Interviewer: The target is a BolA-like protein from Trebouxiophyceae, with this sequence: MVSEEDVREAIAAHLSDAEVNVTDISNGCSTSYRPGSLPTNRCGTGFEVQVVAQAFEGKRLLERHKLVNAALKDIMPNIHALSITRAWTPQQAAAA

The starting minibinder is: SREEILRLLLGLVQTIRNLIKEIAQGSRGRVEFKIEVDKRAVNVIIFVEEYSQDIRNMQEDVRKEYAKKNVTVNFIVIEIPKSQ

Computed backbone of the complex, before any changes:
Amino acid sequence: MVSEEDVREAIAAHLSDAEVNVTDISNGCSTSYRPGSLPTNRCGTGFEVQVVAQAFEGKRLLERHKLVNAALKDIMPNIHALSITRAWTPQQAAAA
Amino acid sequence: SREEILRLLLGLVQTIRNLIKEIAQGSRGRVEFKIEVDKRAVNVIIFVEEYSQDIRNMQEDVRKEYAKKNVTVNFIVIEIPKSQ
Repeated sequence: MVSEEDVREAIAAHLSDAEVNVTDISNGCSTSYRPGSLPTNRCGTGFEVQVVAQAFEGKRLLERHKLVNAALKDIMPNIHALSITRAWTPQQAAAA
Repeated sequence: SREEILRLLLGLVQTIRNLIKEIAQGSRGRVEFKIEVDKRAVNVIIFVEEYSQDIRNMQEDVRKEYAKKNVTVNFIVIEIPKSQ
């Protein structure tokens, strides 16, 4: 349903020049498709994201998370879990 | 309605989980919640290896944001031993 690319593209469309890493962390997600075998229908429901964006400059952490959630608003109804583990400016990313 | 309040409080819970996950990345930080729909409140216990300024800032920001929506957020922070 929702792919890692869909999540990345949604964030990139709203946060220009952002570096975005997305990992599908859905429970029961399989990399193999097998007709009649059902674990693959669990993919696309849970994601972990790391975002580096100039748009975060001057914003406190809650506001940064609100920006990421706003970028994903249209696909959020199809996502059961969103884990944001990094919302950094490029300066913060360079200092890590 | 009671369902609308519950959705708001569950969204708040998820927001706090994400904030603590980022702040405590690389350590054993976790959170526990108690939702009180009738009181429009969430009680939060934060377990972290370091009670940082980022956690203090997060508490202030969340409390202010949700006070605008008539939601009370109560925090307890417990500093836990660092991993061996």

Designer: All structures and binding effects here are computational predictions, with no experimental measurements behind them.

Interviewer: Would ordering the L19M mutant give me a better binder than I have now?

Designer: Yes, a better predicted binder, and it becomes the working design. In the binder's first helix, methionine rests against the same target residues as leucine did: L61, L62 and H65. Its flexible chain may fit this largely greasy patch more comfortably. The binder's T15 gains a hydrogen bond to target N69, while its Q14 and E22 lose touch with target L82 and L61, respectively.

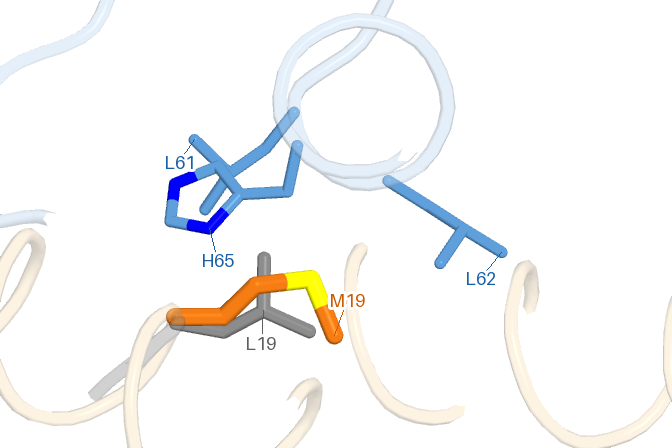
L19M beside target L61, L62 and H65, with the old side chain gray, the new one orange and target residues blue. The close-ups each come from a single predicted structure, whose polar contacts are dashed; the text goes by what most predictions agree on, which may be fewer bonds.

Interviewer: In the model, do Q25E and N57D together tighten or loosen the complex?

Designer: They tighten the modelled complex, and both join the working design. The binder's Q25, in a loop, and N57, in the second helix, only graze the target. Now E25 forms a salt bridge with target R86, and D57 with target R60. Acids suit these arginines, though I cannot divide the credit. The binder's Q14 also regains its hydrogen bond to the target's L82 backbone.

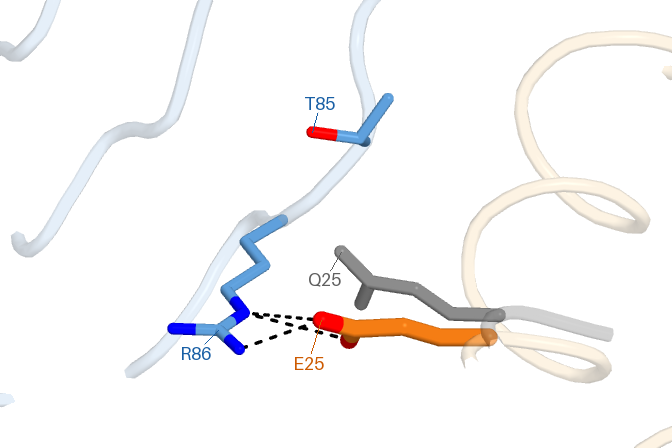
Q25E near target T85 and R86.

Interviewer: Is complex formation favoured or disfavoured by R17K with E22T?

Designer: Disfavoured in the prediction, so neither is kept. Binder position 17 makes no lasting contact either way. The binder's E22 hydrogen-bonds to target H65, W88 and the A87 backbone, and lies against T85 and R86. The shorter threonine keeps H65 and T85 but trades the rest for L61 and the I84 backbone. The binder's K21 also loses its hydrogen bond to target S83. Either replacement could be responsible.

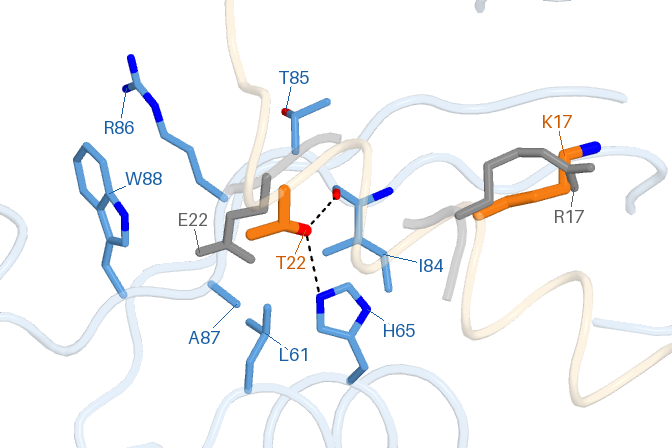
E22T and R17K, with target L61, H65 and I84 through W88.

Interviewer: With M19Q, is binding tightened or loosened?

Designer: Greatly loosened, by the look of the prediction, which finds no reliable docking arrangement. Glutamine is about methionine's size, but would bring a polar amide against target L61 and L62. I infer that this spot needs a hydrophobic side chain.

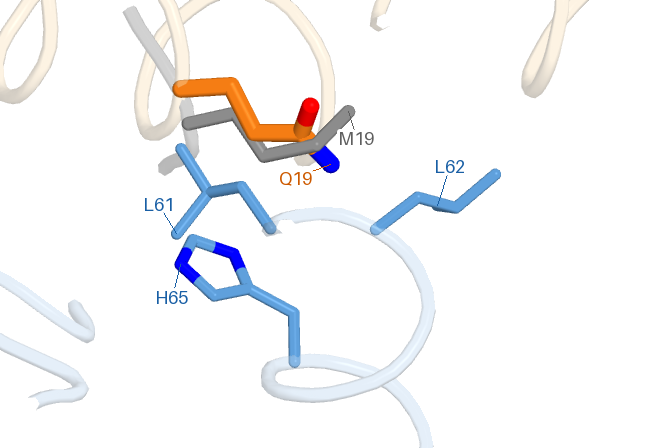
M19Q with target L61, L62 and H65.

Interviewer: Can E22L with D61E be regarded as beneficial for engaging the target?

Designer: No, the pair is predicted to be highly detrimental, leaving the binder's placement uncertain. Leucine cannot supply the side-chain hydrogen bonds of the binder's E22. Its D61, in the second helix, pairs with target R60 and touches L62; glutamate keeps the charge but may overreach. Their effects cannot be separated.

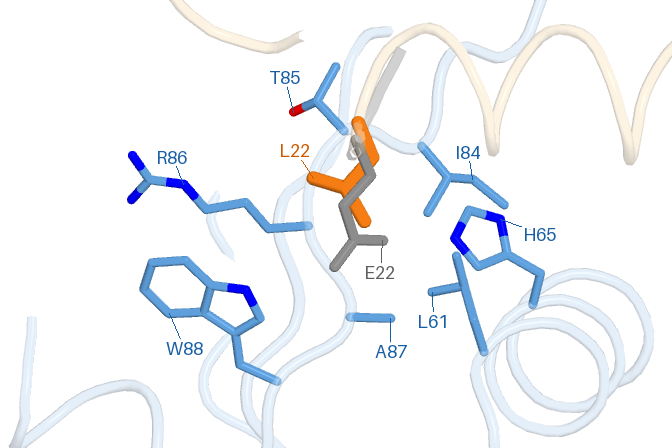
E22L overlaid on the earlier pose, with target L61, H65 and I84 through W88.

Interviewer: Up, down, or flat: binding after E22W alone?

Designer: Sharply down in the model, with no trustworthy complex. The binder's glutamate sits between the target's H65 and the strand carrying A87 and W88. A bulky indole probably crowds that space, and it cannot accept hydrogen bonds as the carboxylate does.

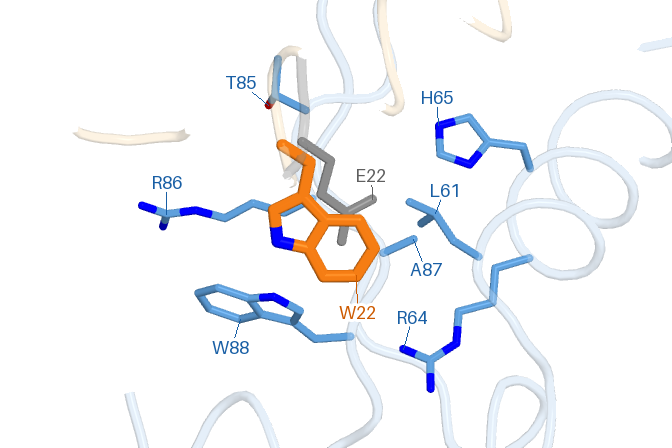
E22W among target L61, R64, H65 and T85 through W88.

Interviewer: Would ordering E65G give me a better binder?

Designer: No, a much worse predicted binder, without a settled position on the target. The binder's E65 leans against target L62 and forms a salt bridge with K66. Glycine removes the side chain that does both, and its flexibility may also weaken the second helix.

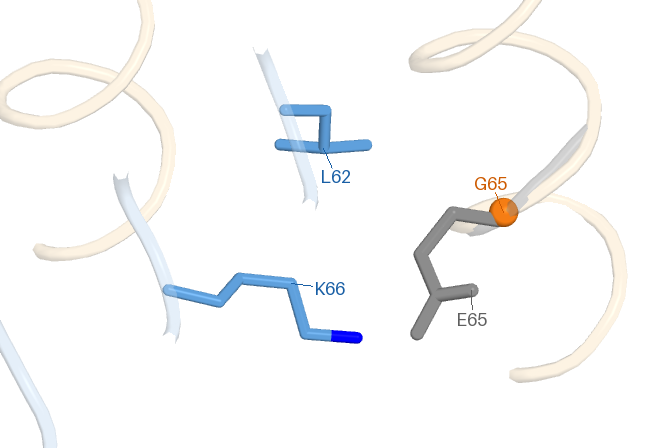
E65G overlaid on the earlier pose, with target L62 and K66.

Interviewer: Do N18Q, E22W and V62F tighten or loosen the modelled complex?

Designer: They loosen it greatly, and the predicted docking becomes unreliable. The binder's N18 hydrogen-bonds to the target backbone at L82 and I84, a fit that longer glutamine might upset. Phenylalanine adds bulk where the binder's V62 meets target L62. But E22W does comparable damage alone, so this says little about the other replacements.

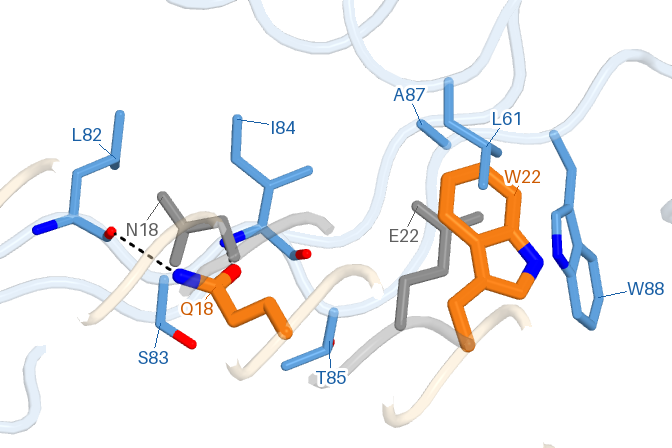
E22W and N18Q, with target L61, L82 through T85, A87 and W88.

Interviewer: Is complex formation favoured or disfavoured by Q14E with N18H?

Designer: Strongly disfavoured, with no dependable binding mode predicted. The binder's Q14 and N18 both hydrogen-bond to the backbone of the target's strand. Charged glutamate cannot donate a hydrogen bond, and histidine's ring presents its polar atoms differently from asparagine. Either change might disturb that pairing.

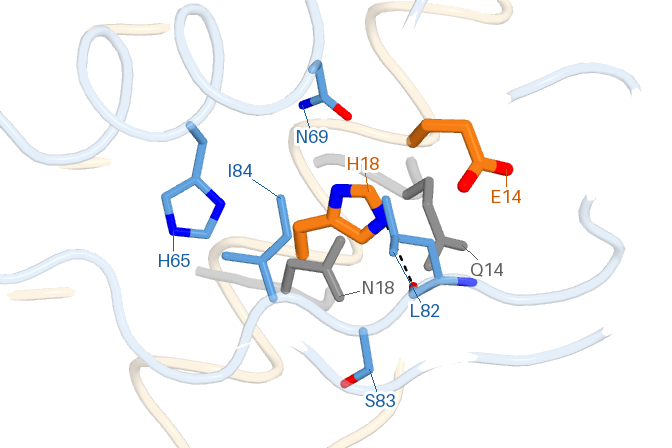
N18H and Q14E, with target H65, N69 and L82 through I84.

Interviewer: With N18K, E22Q and D57N, is binding tightened or loosened?

Designer: Much loosened, it appears, as the model cannot place the binder with confidence. Lysine lacks the compact amide of the binder's N18, E22Q removes the charge near target H65, and D57N gives up a salt bridge to target R60. Earlier designs dock with N57, so I suspect the other replacements more.

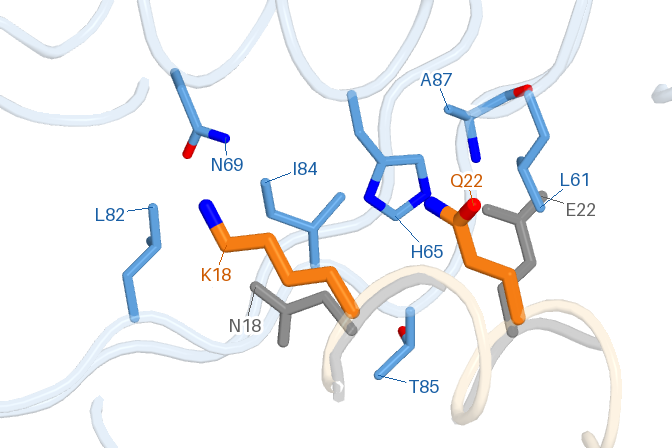
E22Q and N18K overlaid on the earlier pose, with target L61, H65, N69, L82, I84, T85 and A87.

Interviewer: Can Q14D with D57Q be regarded as beneficial?

Designer: No, the pair is predicted to be about inconsequential, and the working design stays. Binder position 14 switches its hydrogen bond from the target's L82 backbone to S83. The binder's N18 shifts likewise, while its K21 loses the bond to S83. Q57 still touches target R60, without the salt bridge. Gains and losses may cancel, and neither Q14 nor D57 looks indispensable.

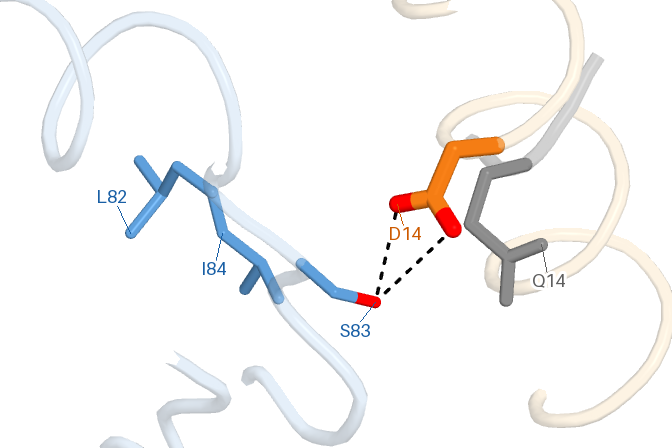
Q14D with target L82, S83 and I84, the old binder overlaid on the new pose.

Interviewer: Up, down, or flat: binding after N18P, I45T and V62F?

Designer: Far down in the prediction, with no credible docked structure. Proline removes the amide that binder N18 offers the target's strand, and tends to kink helices. I45, on the binder's second strand, has no steady target contact, but threonine could affect folding. V62F may crowd target L62. No single cause is isolated.

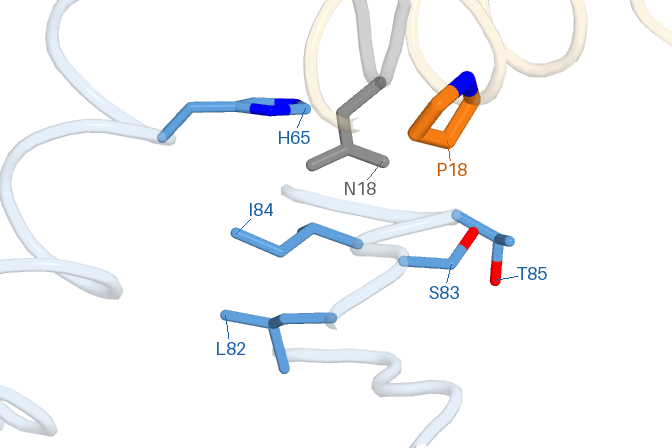
N18P with target H65 and L82 through T85.

Interviewer: Would ordering K21S, I23Q and V62F together give me a better binder?

Designer: No, a far worse one by prediction, and its docking is uncertain. The binder's K21 hydrogen-bonds to target S83 and lies along T85, which serine may be too short to reach. I23Q puts a polar group where isoleucine covers target L61. V62F is again a suspect, though it never appears alone.

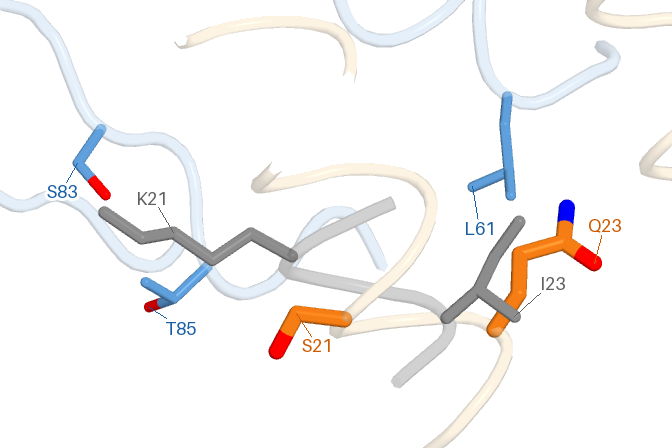
I23Q and K21S, with target L61, S83 and T85.

Interviewer: In the model, do M19E, E22S and D61E tighten or loosen the complex?

Designer: They loosen the modelled complex severely, leaving no convincing arrangement. M19E would push a charge against target L61 and L62, and the M19Q result already argues against polarity there. Serine offers less reach and surface than the binder's E22, while D61E may shift the pairing with target R60. Any could contribute.

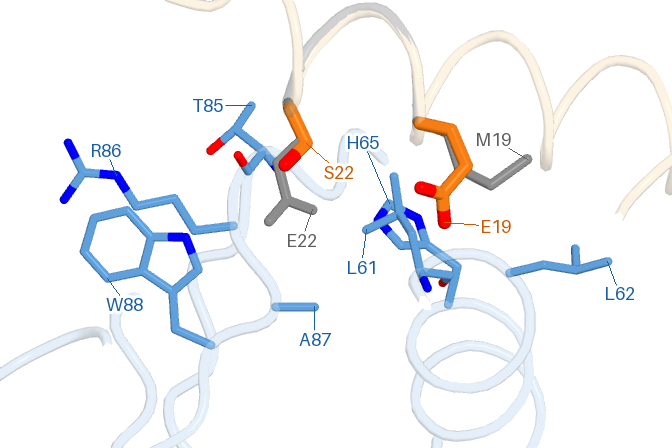
E22S and M19E overlaid on the earlier pose, with target L61, L62, H65 and T85 through W88.

Interviewer: Is complex formation favoured or disfavoured by I23R, E25F and D61E?

Designer: Heavily disfavoured in the model, which settles on no reliable complex. I23R brings a charge to the target's hydrophobic L61, and E25F forfeits the salt bridge with target R86. Every mutant with D61E so far fares badly, but each carries other plausible causes.

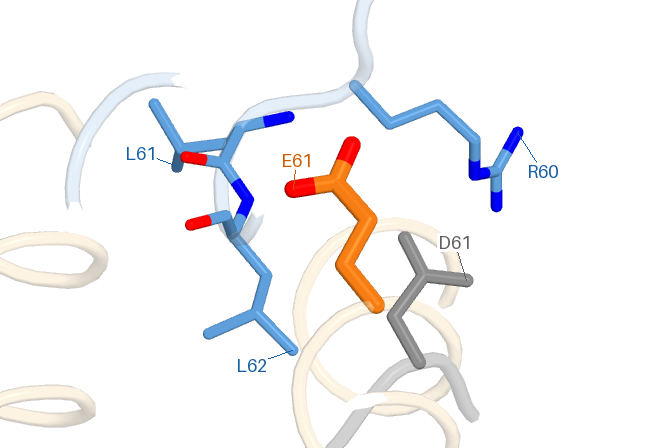
D61E overlaid on the earlier pose, with target R60, L61 and L62.

Interviewer: With N18L and K21S, is binding tightened or loosened?

Designer: Greatly loosened, judging by the prediction, and the binder's position is unresolved. Leucine resembles the binder's N18 in size but cannot hydrogen-bond to the backbone of target L82 and I84. Serine may also lose lysine's hold on target S83 and T85. Together they probably release the target's strand.

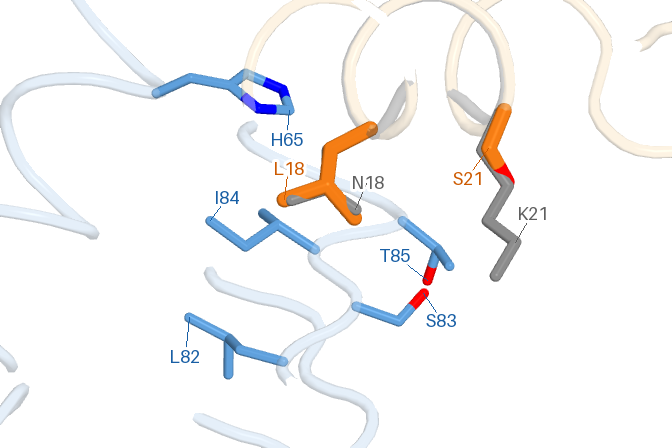
N18L and K21S overlaid on the earlier pose, with target H65 and L82 through T85.

Interviewer: Can E65I be regarded as beneficial?

Designer: No, it is predicted to be very detrimental, with no dependable docking. Isoleucine could in principle cover target L62, but cannot pair with target K66. As glycine also fares badly, the binder's acid likely matters, although both replacements also suit helices less well than glutamate.

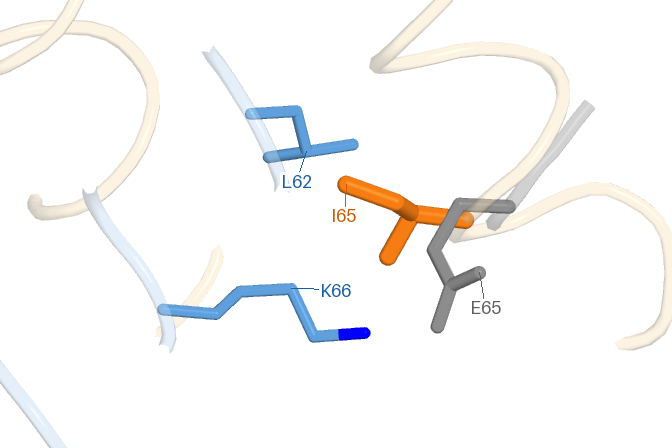
E65I overlaid on the earlier pose, with target L62 and K66.

Interviewer: Up, down, or flat: binding after T15L, E22T and I76K?

Designer: Up in the prediction, and all three enter the working design. The binder's T15 only skims the target, whereas leucine settles against target L62 and H65. T22 again hydrogen-bonds to target H65 and the I84 backbone, touching L61 and T85. Position 76, on the binder's third strand, makes no steady contact before or after. The binder's E25 gains contact with target R86, though its E65 nears the like-charged target E63. Since E22T does worse alongside R17K, the added hydrophobic contact from L15 is a plausible explanation, but unproven.

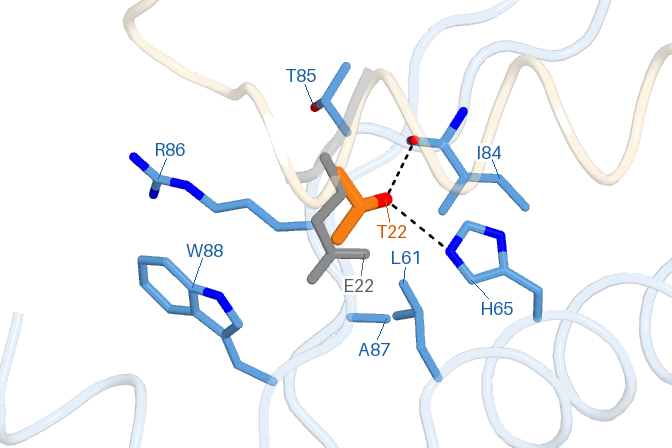
E22T with target L61, H65 and I84 through W88.

Interviewer: Which design is best overall?

Designer: That last mutant, carrying T15L, L19M, E22T, Q25E, N57D and I76K. It has a confidently modelled interface and is predicted to bind far better than the start: SREEILRLLLGLVQLIRNMIKTIAEGSRGRVEFKIEVDKRAVNVIIFVEEYSQDIRDMQEDVRKEYAKKNVTVNFKVIEIPKSQ

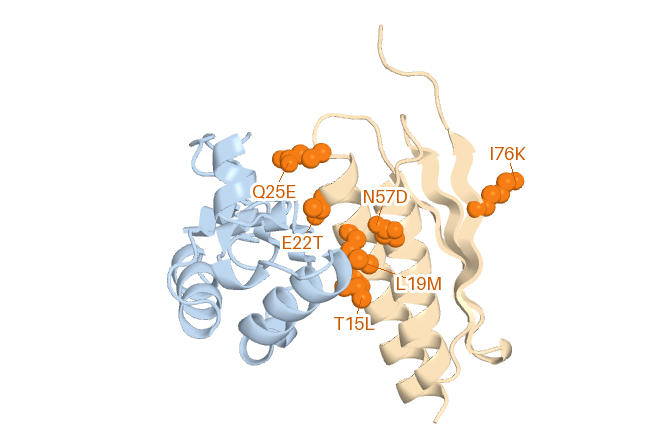
The final complex, target pale blue and binder pale orange, with side chains that differ from the start as orange spheres.

Interviewer: What does this target want from a binder?

Designer: The predictions favour hydrophobic cover for target L61, L62 and H65, supplied by the binder's L15, M19 and I23. Along the target's strand they favour hydrogen bonding: binder N18 to the backbone of L82 and I84, and binder K21 to S83. Position 22 accommodates glutamate or threonine, each bonding to target H65 and nearby backbone. Around the rim they favour acids, with binder E25 facing target R86, D57 and D61 facing R60, and E65 facing K66, though D57 appears negotiable.

The clearest things to avoid, each predicted from a single replacement, are polar glutamine at binder position 19, bulky tryptophan at 22, and glycine or isoleucine in place of E65. Replacing N18, or introducing K21S, D61E or V62F, also accompanies poor predictions, but only in combinations, so those warnings are less certain.